Editing a nanobody against a Rhodosorus marinus thioredoxin domain

The target is a thioredoxin domain-containing protein from Rhodosorus marinus.

Target sequence: MYSFVNGVGFESRRGGVAKRERRARFTVVEAVRSLKDADFEESVLKAEKPVLVDFYATWCGPCKLLSPLVDWAGREYKDSLEVYKVNIDEETEYVKMFNISALPHLVLFHNGKDKMHVTGLLKKGELAKQLEEHLQN

Starting nanobody, numbered sequentially along the chain: QVQLVESGGGLVQAGDSLRLSCAASGRTDSLLVMGWFRQAPGKERERVASILLDDDLTDYADSVKGRFTISRDNAKRTLYLQMNTLKPEDTAVYYCAAVDPSGKEYWGQGTQVTVSS

Predicted starting complex, target first:
């Protein structure tokens, strides 16, 4: 099939660099990206995949120490789960909506609903068990 | 019920290495995570590195990645921070911290690290 895609010379310049970076960057995005209130509805509540949100604060030592666990979850379940973090000092709207009153606090969202709340700390195996129960429906 | 005591701080020159130790005593079997924080004069305390005690997953602040390594010796109940290629901006008081399942924090007294150019 002859790709008449638009004048040959022209299309070759854009040759697929069209921003579709396929690098491991999207994997890093899965690792843990910070969310603002403005993006929460689209990225979490309207997401097709389940979403794990790590609510944290810069004054919360345990929150900072647990980043390896959250990063692990983003890598381990990258095909079935999105993972984000929300700084409760900077973003307050959904903190109030979902009654985030203690830290660390993880919430699993699916289909616009908060399916699971974990307040405090848990081991990797315990988090995996709870996530897998929800991810398999 | 958990006590943390840091040691190994001191005055070194830029480019040198230093290893901090944190001896943990008391009911340490229940701890979930440990880590290192630092506080430079006039700055807020920041996390340097953390390690999950269940499976040794680690994380680091961007400013120390590739230079610092957190590790532990479970038999000695000791947490370590190996600091290589030290820079003047690494000058701070370094604190060992731990958290148990209830979210309770335990902190050491801190050890001073000073890196001269």
């Amino acid at each position: 099939m002859y790709s008449f895609v638009n004048g040959v010379g022209f299309e070759s310049r854009r040759g697929g660099v069209a921003k579709r970076e396929r690098r491991a960057r999207f994997t890093v995005v899965e690792a843990v990206r910070s969310l603002k209130d403005a993006d929460f509805e689209e990225s979490v509540l309207k997401a097709e995949k389940p979403v794990l949100v790590d609510f944290y604060a810069t004054w919360c030592g345990p929150c900072k120490l647990l980043s390896p666990l959250v990063d692990w979850a983003g890598r381990e379940y990258k095909d079935s789960l999105e993972v984000y973090k929300v700084n409760i000092d900077e973003e307050t709207e959904y903190v109030k909506m979902f009654n985030i009153s203690a830290l660390p606090h993880l919430v699993l969202f699916h289909n616009g609903k908060d399916k699971m709340h974990v307040t405090g700390l848990l081991k990797k195996g315990e988090l995996a068990k709870q996530l897998e129960e929800h991810l398999q429906n | 019920q958990v006590q943390l005591v840091e040691s190994g701080g001191g005055l070194v020159q830029a480019g040198d290495s230093l290893r901090l130790s944190c001896a943990a005593s008391g009911r340490t079997d229940s701890l979930l995570v440990m880590g290192w924080f630092r506080q430079a004069p006039g700055k807020e305390r920041e996390r340097v590195a953390s390690i999950l005690l269940d499976d040794d997953l680690t994380d680091y602040a961007d400013s120390v990645k590739g230079r610092f390594t957190i590790s532990r010796d479970n038999a000695k109940r000791t947490l370590y921070l190996q600091m290589n290629t030290l820079k003047p901006e690494d000058t701070a008081v370094y604190y060992c911290a731990a958290v148990d399942p209830s979210g309770k924090e335990y902190w050491g007294q801190g050890t001073q690290v000073t890196v001269s150019s």

The structures and binding outcomes that follow are computer predictions, not measurements.

1. We assess L52G, in the binder's CDR2, and the mutant is predicted to underperform the working design, which for now is the starting sequence. Glycine removes a hydrophobic side chain and makes the backbone more flexible. Neither version settles into a reliable position on the target, so we have no contacts to explain the drop. We keep the leucine.

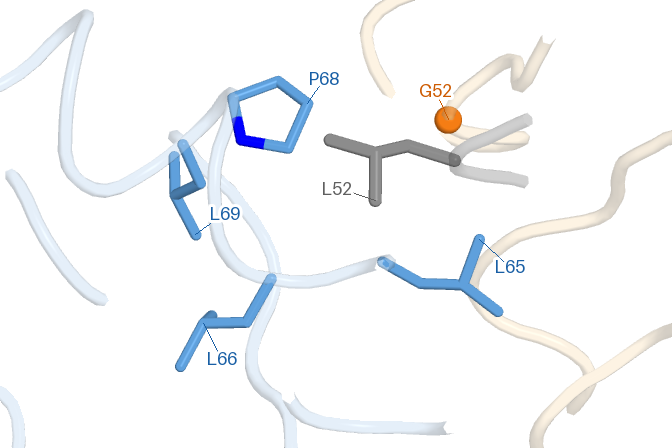
L52G, with the old side chain in gray, the new residue in orange, and target residues L65, L66, P68 and L69 in blue. Only one of the repeated predictions is pictured each time, with dashes for its possible hydrogen bonds; the text goes by what most predictions agree on, which may be fewer bonds.

2. If we apply S50F, also in CDR2, predicted binding goes down. A small hydroxyl side chain gives way to a large aromatic ring. The placement on the target is uncertain both before and after, so the cause stays open, and we keep the serine.

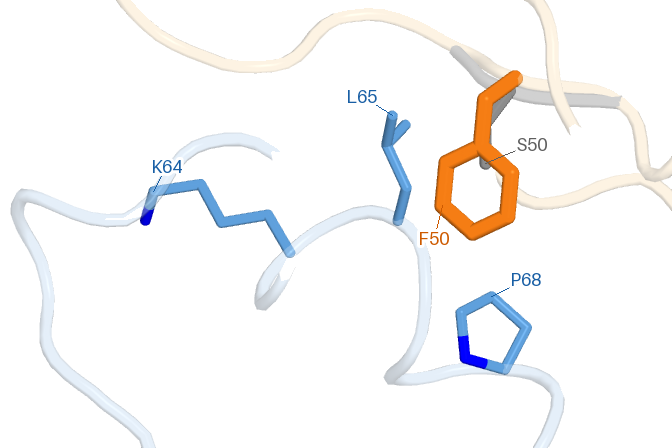
S50F near target K64, L65 and P68, with the old binder laid onto the new pose.

3. The V99A mutant, edited in CDR3, is predicted to bind more avidly than the working design. Now we have a credible complex, and in it the binder's A99 rests against target P62. A methyl group suits the nonpolar ring of a proline, and trimming the branched valine may let the loop sit closer. We carry V99A forward.

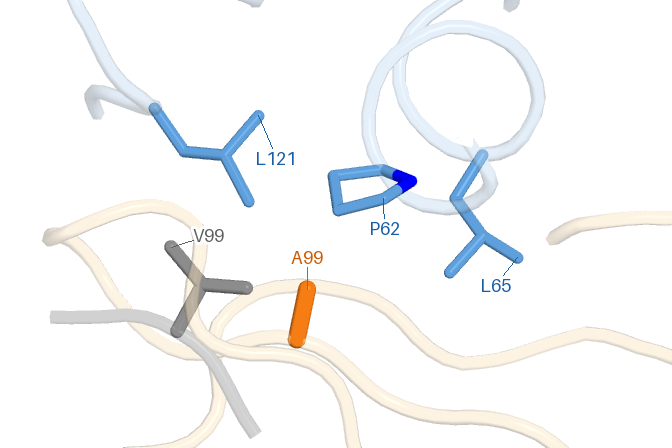
V99A, shown with target P62, L65 and L121.

4. With L52R in place, predicted binding is much weaker than for the working design. We can now see what the binder's L52 does: it lies against P68 and L69 on a target helix. With arginine, the model can no longer place the binder reliably. A long, charged side chain is probably a poor substitute on this nonpolar patch, so leucine stays.

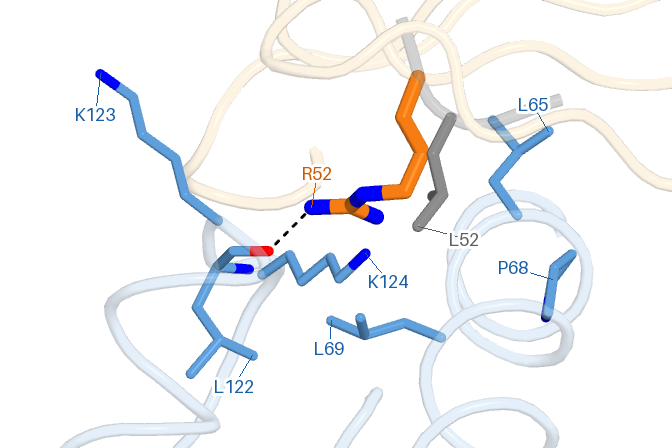
L52R, shown with target L65, P68, L69 and the stretch from L122 to K124.

5. We evaluate D54S, in CDR2, and this mutant is expected to bind far more weakly than the working design. The binder's D54 leans against target K123, while the serine version has no well-defined complex. Although no salt bridge is modelled here, a negative charge beside that lysine may still be useful. We retain the aspartate.

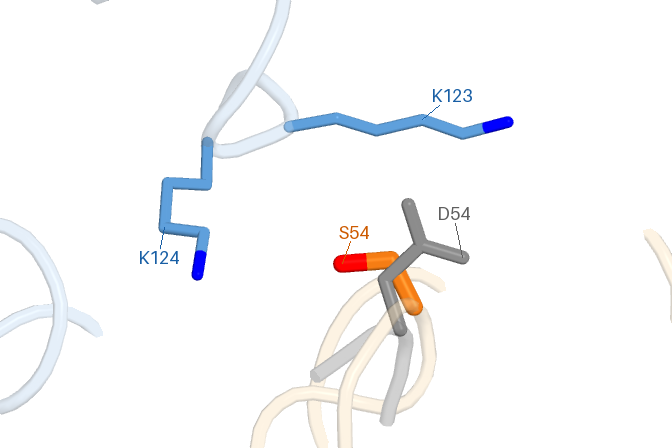
D54S, shown with target K123 and K124.

6. Next we assess E105Q, in CDR3, and the computed binding falls short of the working design's. The binder's E105 touches target P62, and with glutamine the docking becomes uncertain. The edit keeps nearly the same shape and removes the charge. Contact with a proline does not explain why that should matter, but we stay with glutamate.

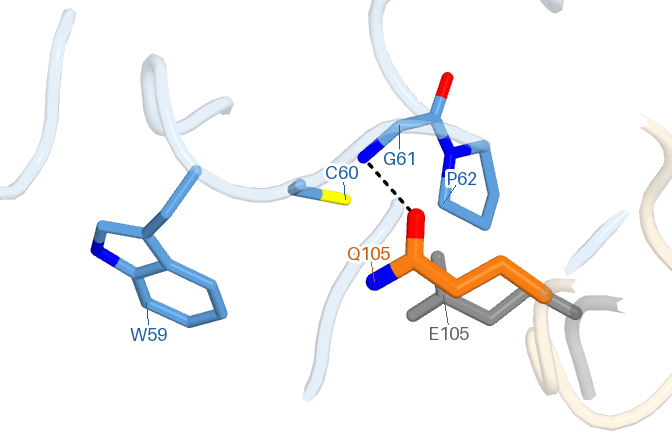
E105Q, shown with target W59, C60, G61 and P62.

7. If we make M34Y, in CDR1, binding is expected to decline. The binder's M34 only grazes target L65, and the tyrosine mutant finds no dependable position. This residue usually points into a nanobody's core, so a rigid ring might disturb the support for the loop. Methionine remains.

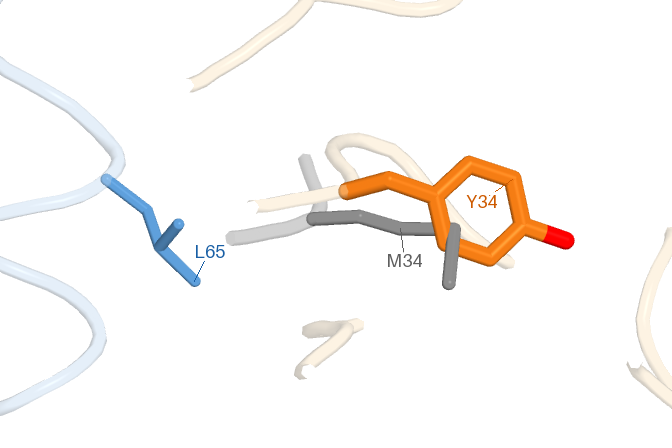
M34Y, shown with target L65.

8. The D54A mutant is predicted to bind far less avidly than the working design. We give up the aspartate that meets target K123, and again the complex becomes ill defined. Serine is polar and alanine is nonpolar, yet both fare badly. That suggests the carboxylate itself matters, through its charge or by shaping the CDR2 turn, and we keep it.

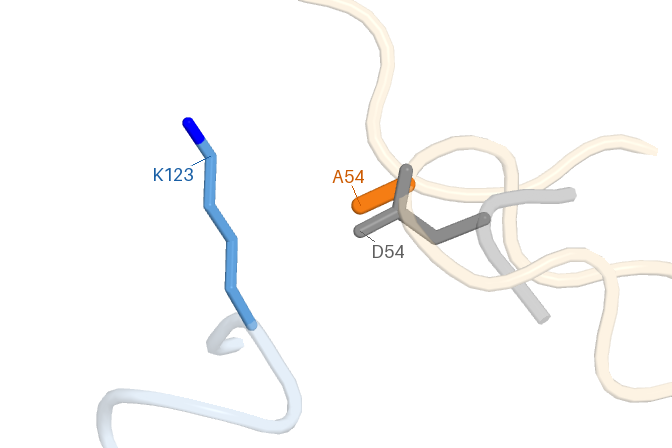
D54A, shown with target K123.

9. With V33I, in CDR1, modelled binding is far weaker than for the working design. The binder's V33 sits against target L65, and with isoleucine there is no trustworthy arrangement to inspect. We have added just one carbon and kept the hydrophobic character, so the likely problem is a lack of room. We keep the valine.

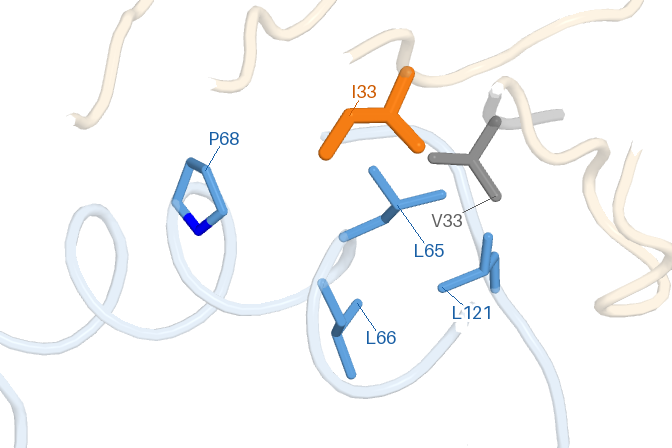
V33I, shown with target L65, L66, P68 and L121.

10. We evaluate L52Q, and the mutant is predicted to bind much more weakly than the working design. The leucine's fit against target P68 and L69 gives way to an uncertain complex. Glutamine is neutral and fairly close to leucine in size, so arginine's charge and length are probably not the whole story. This patch seems to favor a nonpolar side chain, and leucine stays.

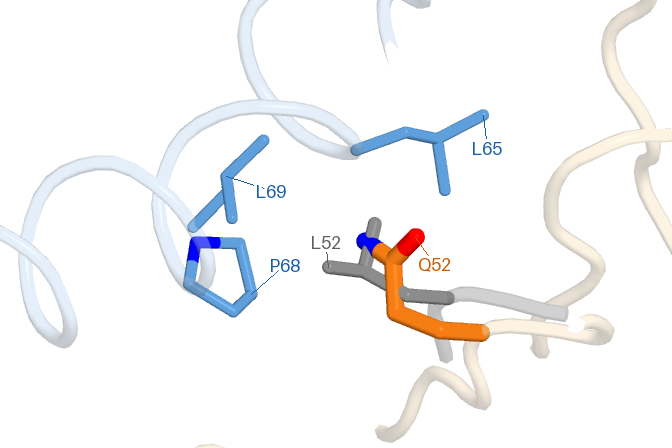
L52Q, shown with target L65, P68 and L69.

11. We assess L32D, in CDR1, and by prediction it badly underperforms the working design. The binder's L32 nestles against the target loop formed by L121, L122 and K123. With aspartate, the binder has no convincing placement. A lysine is nearby, but covering the two target leucines plausibly matters more than offering it an opposite charge. We retain L32.

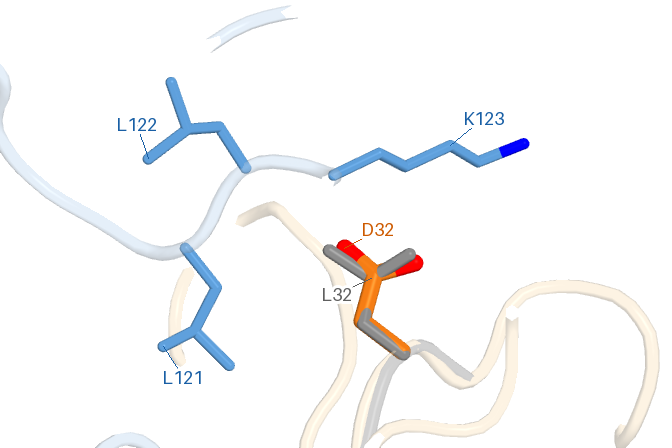
L32D near target L121, L122 and K123, with the mutant laid onto the earlier design's pose.

12. If we apply L57F, in CDR2, predicted binding drops sharply. The binder's L57 lies against W72 on the target helix. Aromatic rings often pair well, but here the phenylalanine mutant cannot be docked with any assurance. Its flat, rigid ring may not fit the space that leucine occupies, so we leave this position alone.

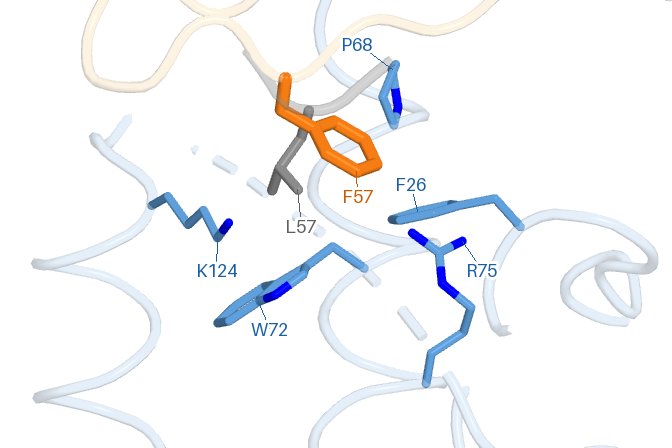
L57F, shown with target F26, P68, W72, R75 and K124.

13. The G103A mutant, edited in CDR3, is expected to bind far more avidly than the working design. The glycine only brushes target P62, whereas alanine makes solid contact with it. Elsewhere, the binder's V33 and A99 both reach target L121, and its framework residue R47 gains a hydrogen bond to the backbone of target K64. The added methyl group probably fills a small gap, and may also stiffen the loop. We carry G103A forward alongside V99A.

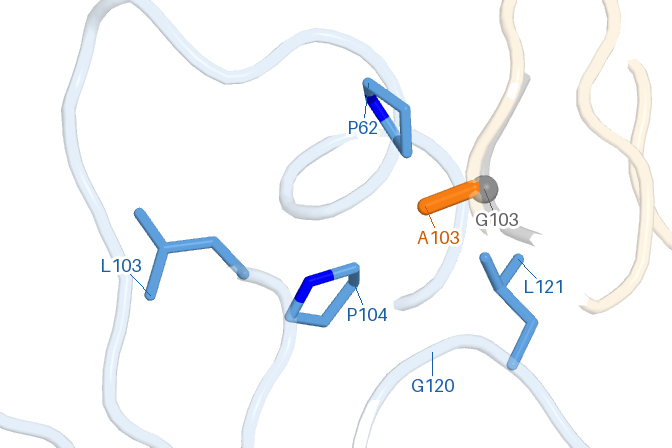
The binder's G103A edit, shown with target P62, L103, P104, G120 and L121.

14. With L52P in place, computed binding is weaker than for the working design. Proline keeps no consistent contact with the target, where leucine covers P68 and L69, and the interface rearranges. The binder gains a salt bridge from D56 to target K124, a hydrogen bond from its R45 backbone to target K64, and contact between its L57 and target L69. But its V33 leaves target L121, and it loses hydrogen bonds from R47 to target S67 and from S50 to the backbone of target L65. Being nonpolar is apparently not enough without leucine's reach and shape, so we keep L52.

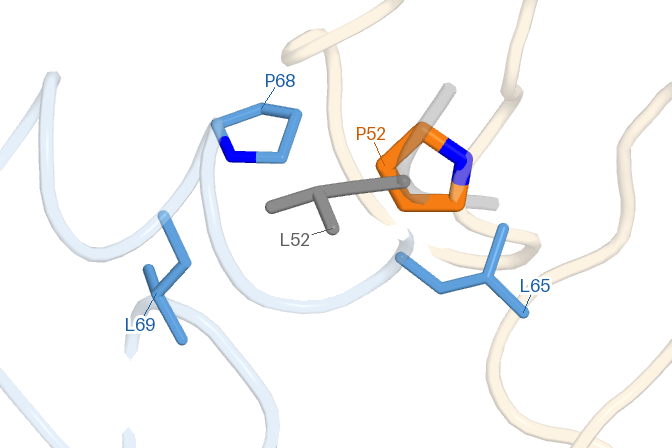
L52P, shown with target L65, P68 and L69.

15. We evaluate L32W, and this mutant is expected to bind far more weakly than the working design. Tryptophan touches target L121, L122 and K123, just as leucine does. The losses appear elsewhere: the binder's R47 no longer hydrogen bonds to the backbone of target K64, and its A99 parts from target L121. The larger ring may nudge the binder out of position. Taken with the aspartate result, this suggests a site for a medium-sized hydrophobe, and leucine remains.

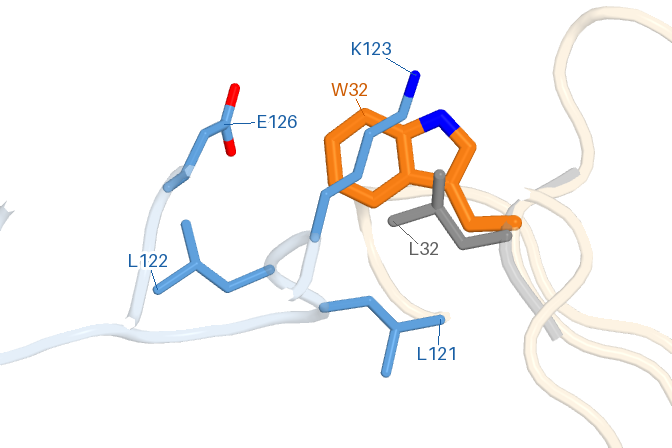
L32W, shown with target L121, L122, K123 and E126.

16. We assess G35R, in CDR1, and its predicted binding lags far behind the working design's. The binder's G35 makes only glancing contact with target L65, and arginine leaves the complex unresolved. Light contact need not mean spare room: a long, charged side chain probably crowds the target leucine or its own neighbors in the binder. We keep the glycine.

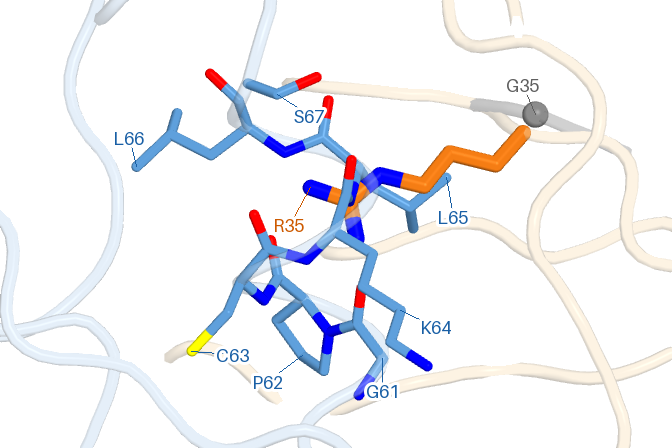
G35R near target G61 through S67, with the mutant laid onto the earlier design's pose.

17. If we apply P101R, in CDR3, predicted binding goes up. The binder's P101 makes a backbone-to-backbone hydrogen bond with target L121. Arginine preserves that bond and adds a salt bridge to target E126. The binder's V33 also picks up target L66, while its A99 slips away from target L121. The new charge pair is the most plausible source of the gain, and we carry P101R forward.

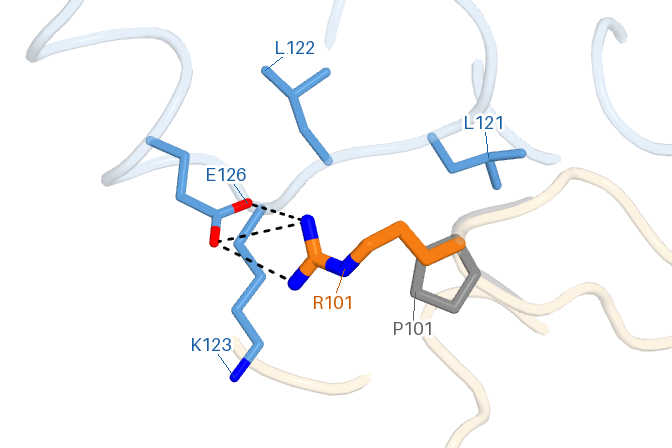
P101R, shown with target L121, L122, K123 and E126.

18. The D100Y mutant, edited in CDR3, is predicted to bind less avidly than the working design. Aspartate and tyrosine both just skim target L121, so the ring buys little new contact. The binder's D55 gains a hydrogen bond to the backbone of target K124, but its V33 loses target L66 and its L52 loses target P68. The effect is probably indirect, perhaps through the shape of CDR3. We keep the aspartate.

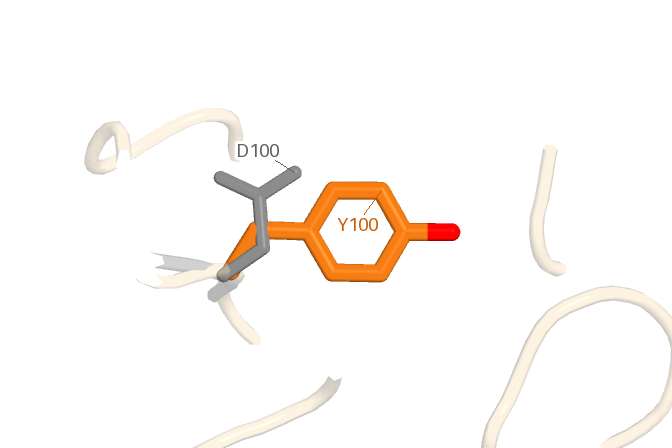
Close-up of D100Y, with no target residue near enough to be drawn.

The best design overall is the one from mutant 17, carrying V99A, G103A and P101R, all in CDR3. It is predicted to bind far better than the starting nanobody, and its modelled interface is well defined.

Final sequence: QVQLVESGGGLVQAGDSLRLSCAASGRTDSLLVMGWFRQAPGKERERVASILLDDDLTDYADSVKGRFTISRDNAKRTLYLQMNTLKPEDTAVYYCAAADRSAKEYWGQGTQVTVSS

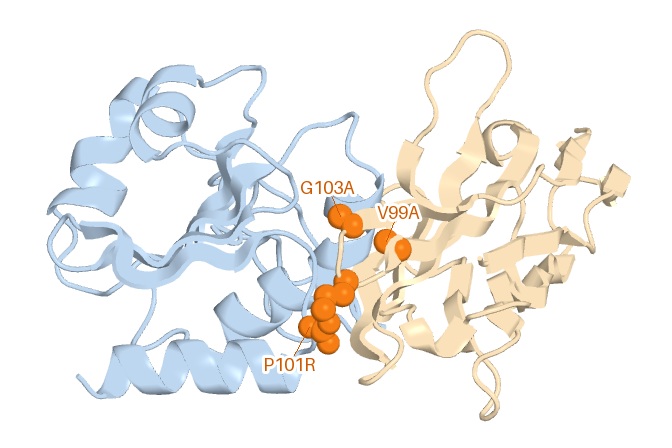
The whole final complex, with the target in pale blue, the binder in pale orange and the side chains that differ from the start as orange spheres.

So what does this target want from a binder? The predictions favor closely fitted nonpolar side chains over its helix from G61 to W72 and its loop around L121. On the binder, that means alanines at 99 and 103 against target P62, V33 against target L65, L66 and L121, L52 against target P68 and L69, L57 against target W72, and L32 along target L121 to K123. The binder's framework F37, which is never edited here, also covers target K64 and L65.

Around those contacts, the predictions favor well-placed polar groups: arginine at binder position 101 to pair with target E126, aspartate at 54 beside target K123, and glutamate at 105, for reasons that remain unclear. Hydrogen bonds run from the binder's R47 to target K64 and S67, from its S50 to the backbone of target L65, and from its D59 to target S67. That D59 also sits near the like-charged target D71, a pairing no mutant tests.

The predictions argue against extra bulk at binder positions 32 to 35, 50, 57 and 100, against polar replacements for the leucines at 32 and 52, against glycine or proline at 52, and against removing the charge at 54 or 105. They favor fine adjustments of size near target P62, and an added charge where it has a partner and leaves the nonpolar contacts largely intact.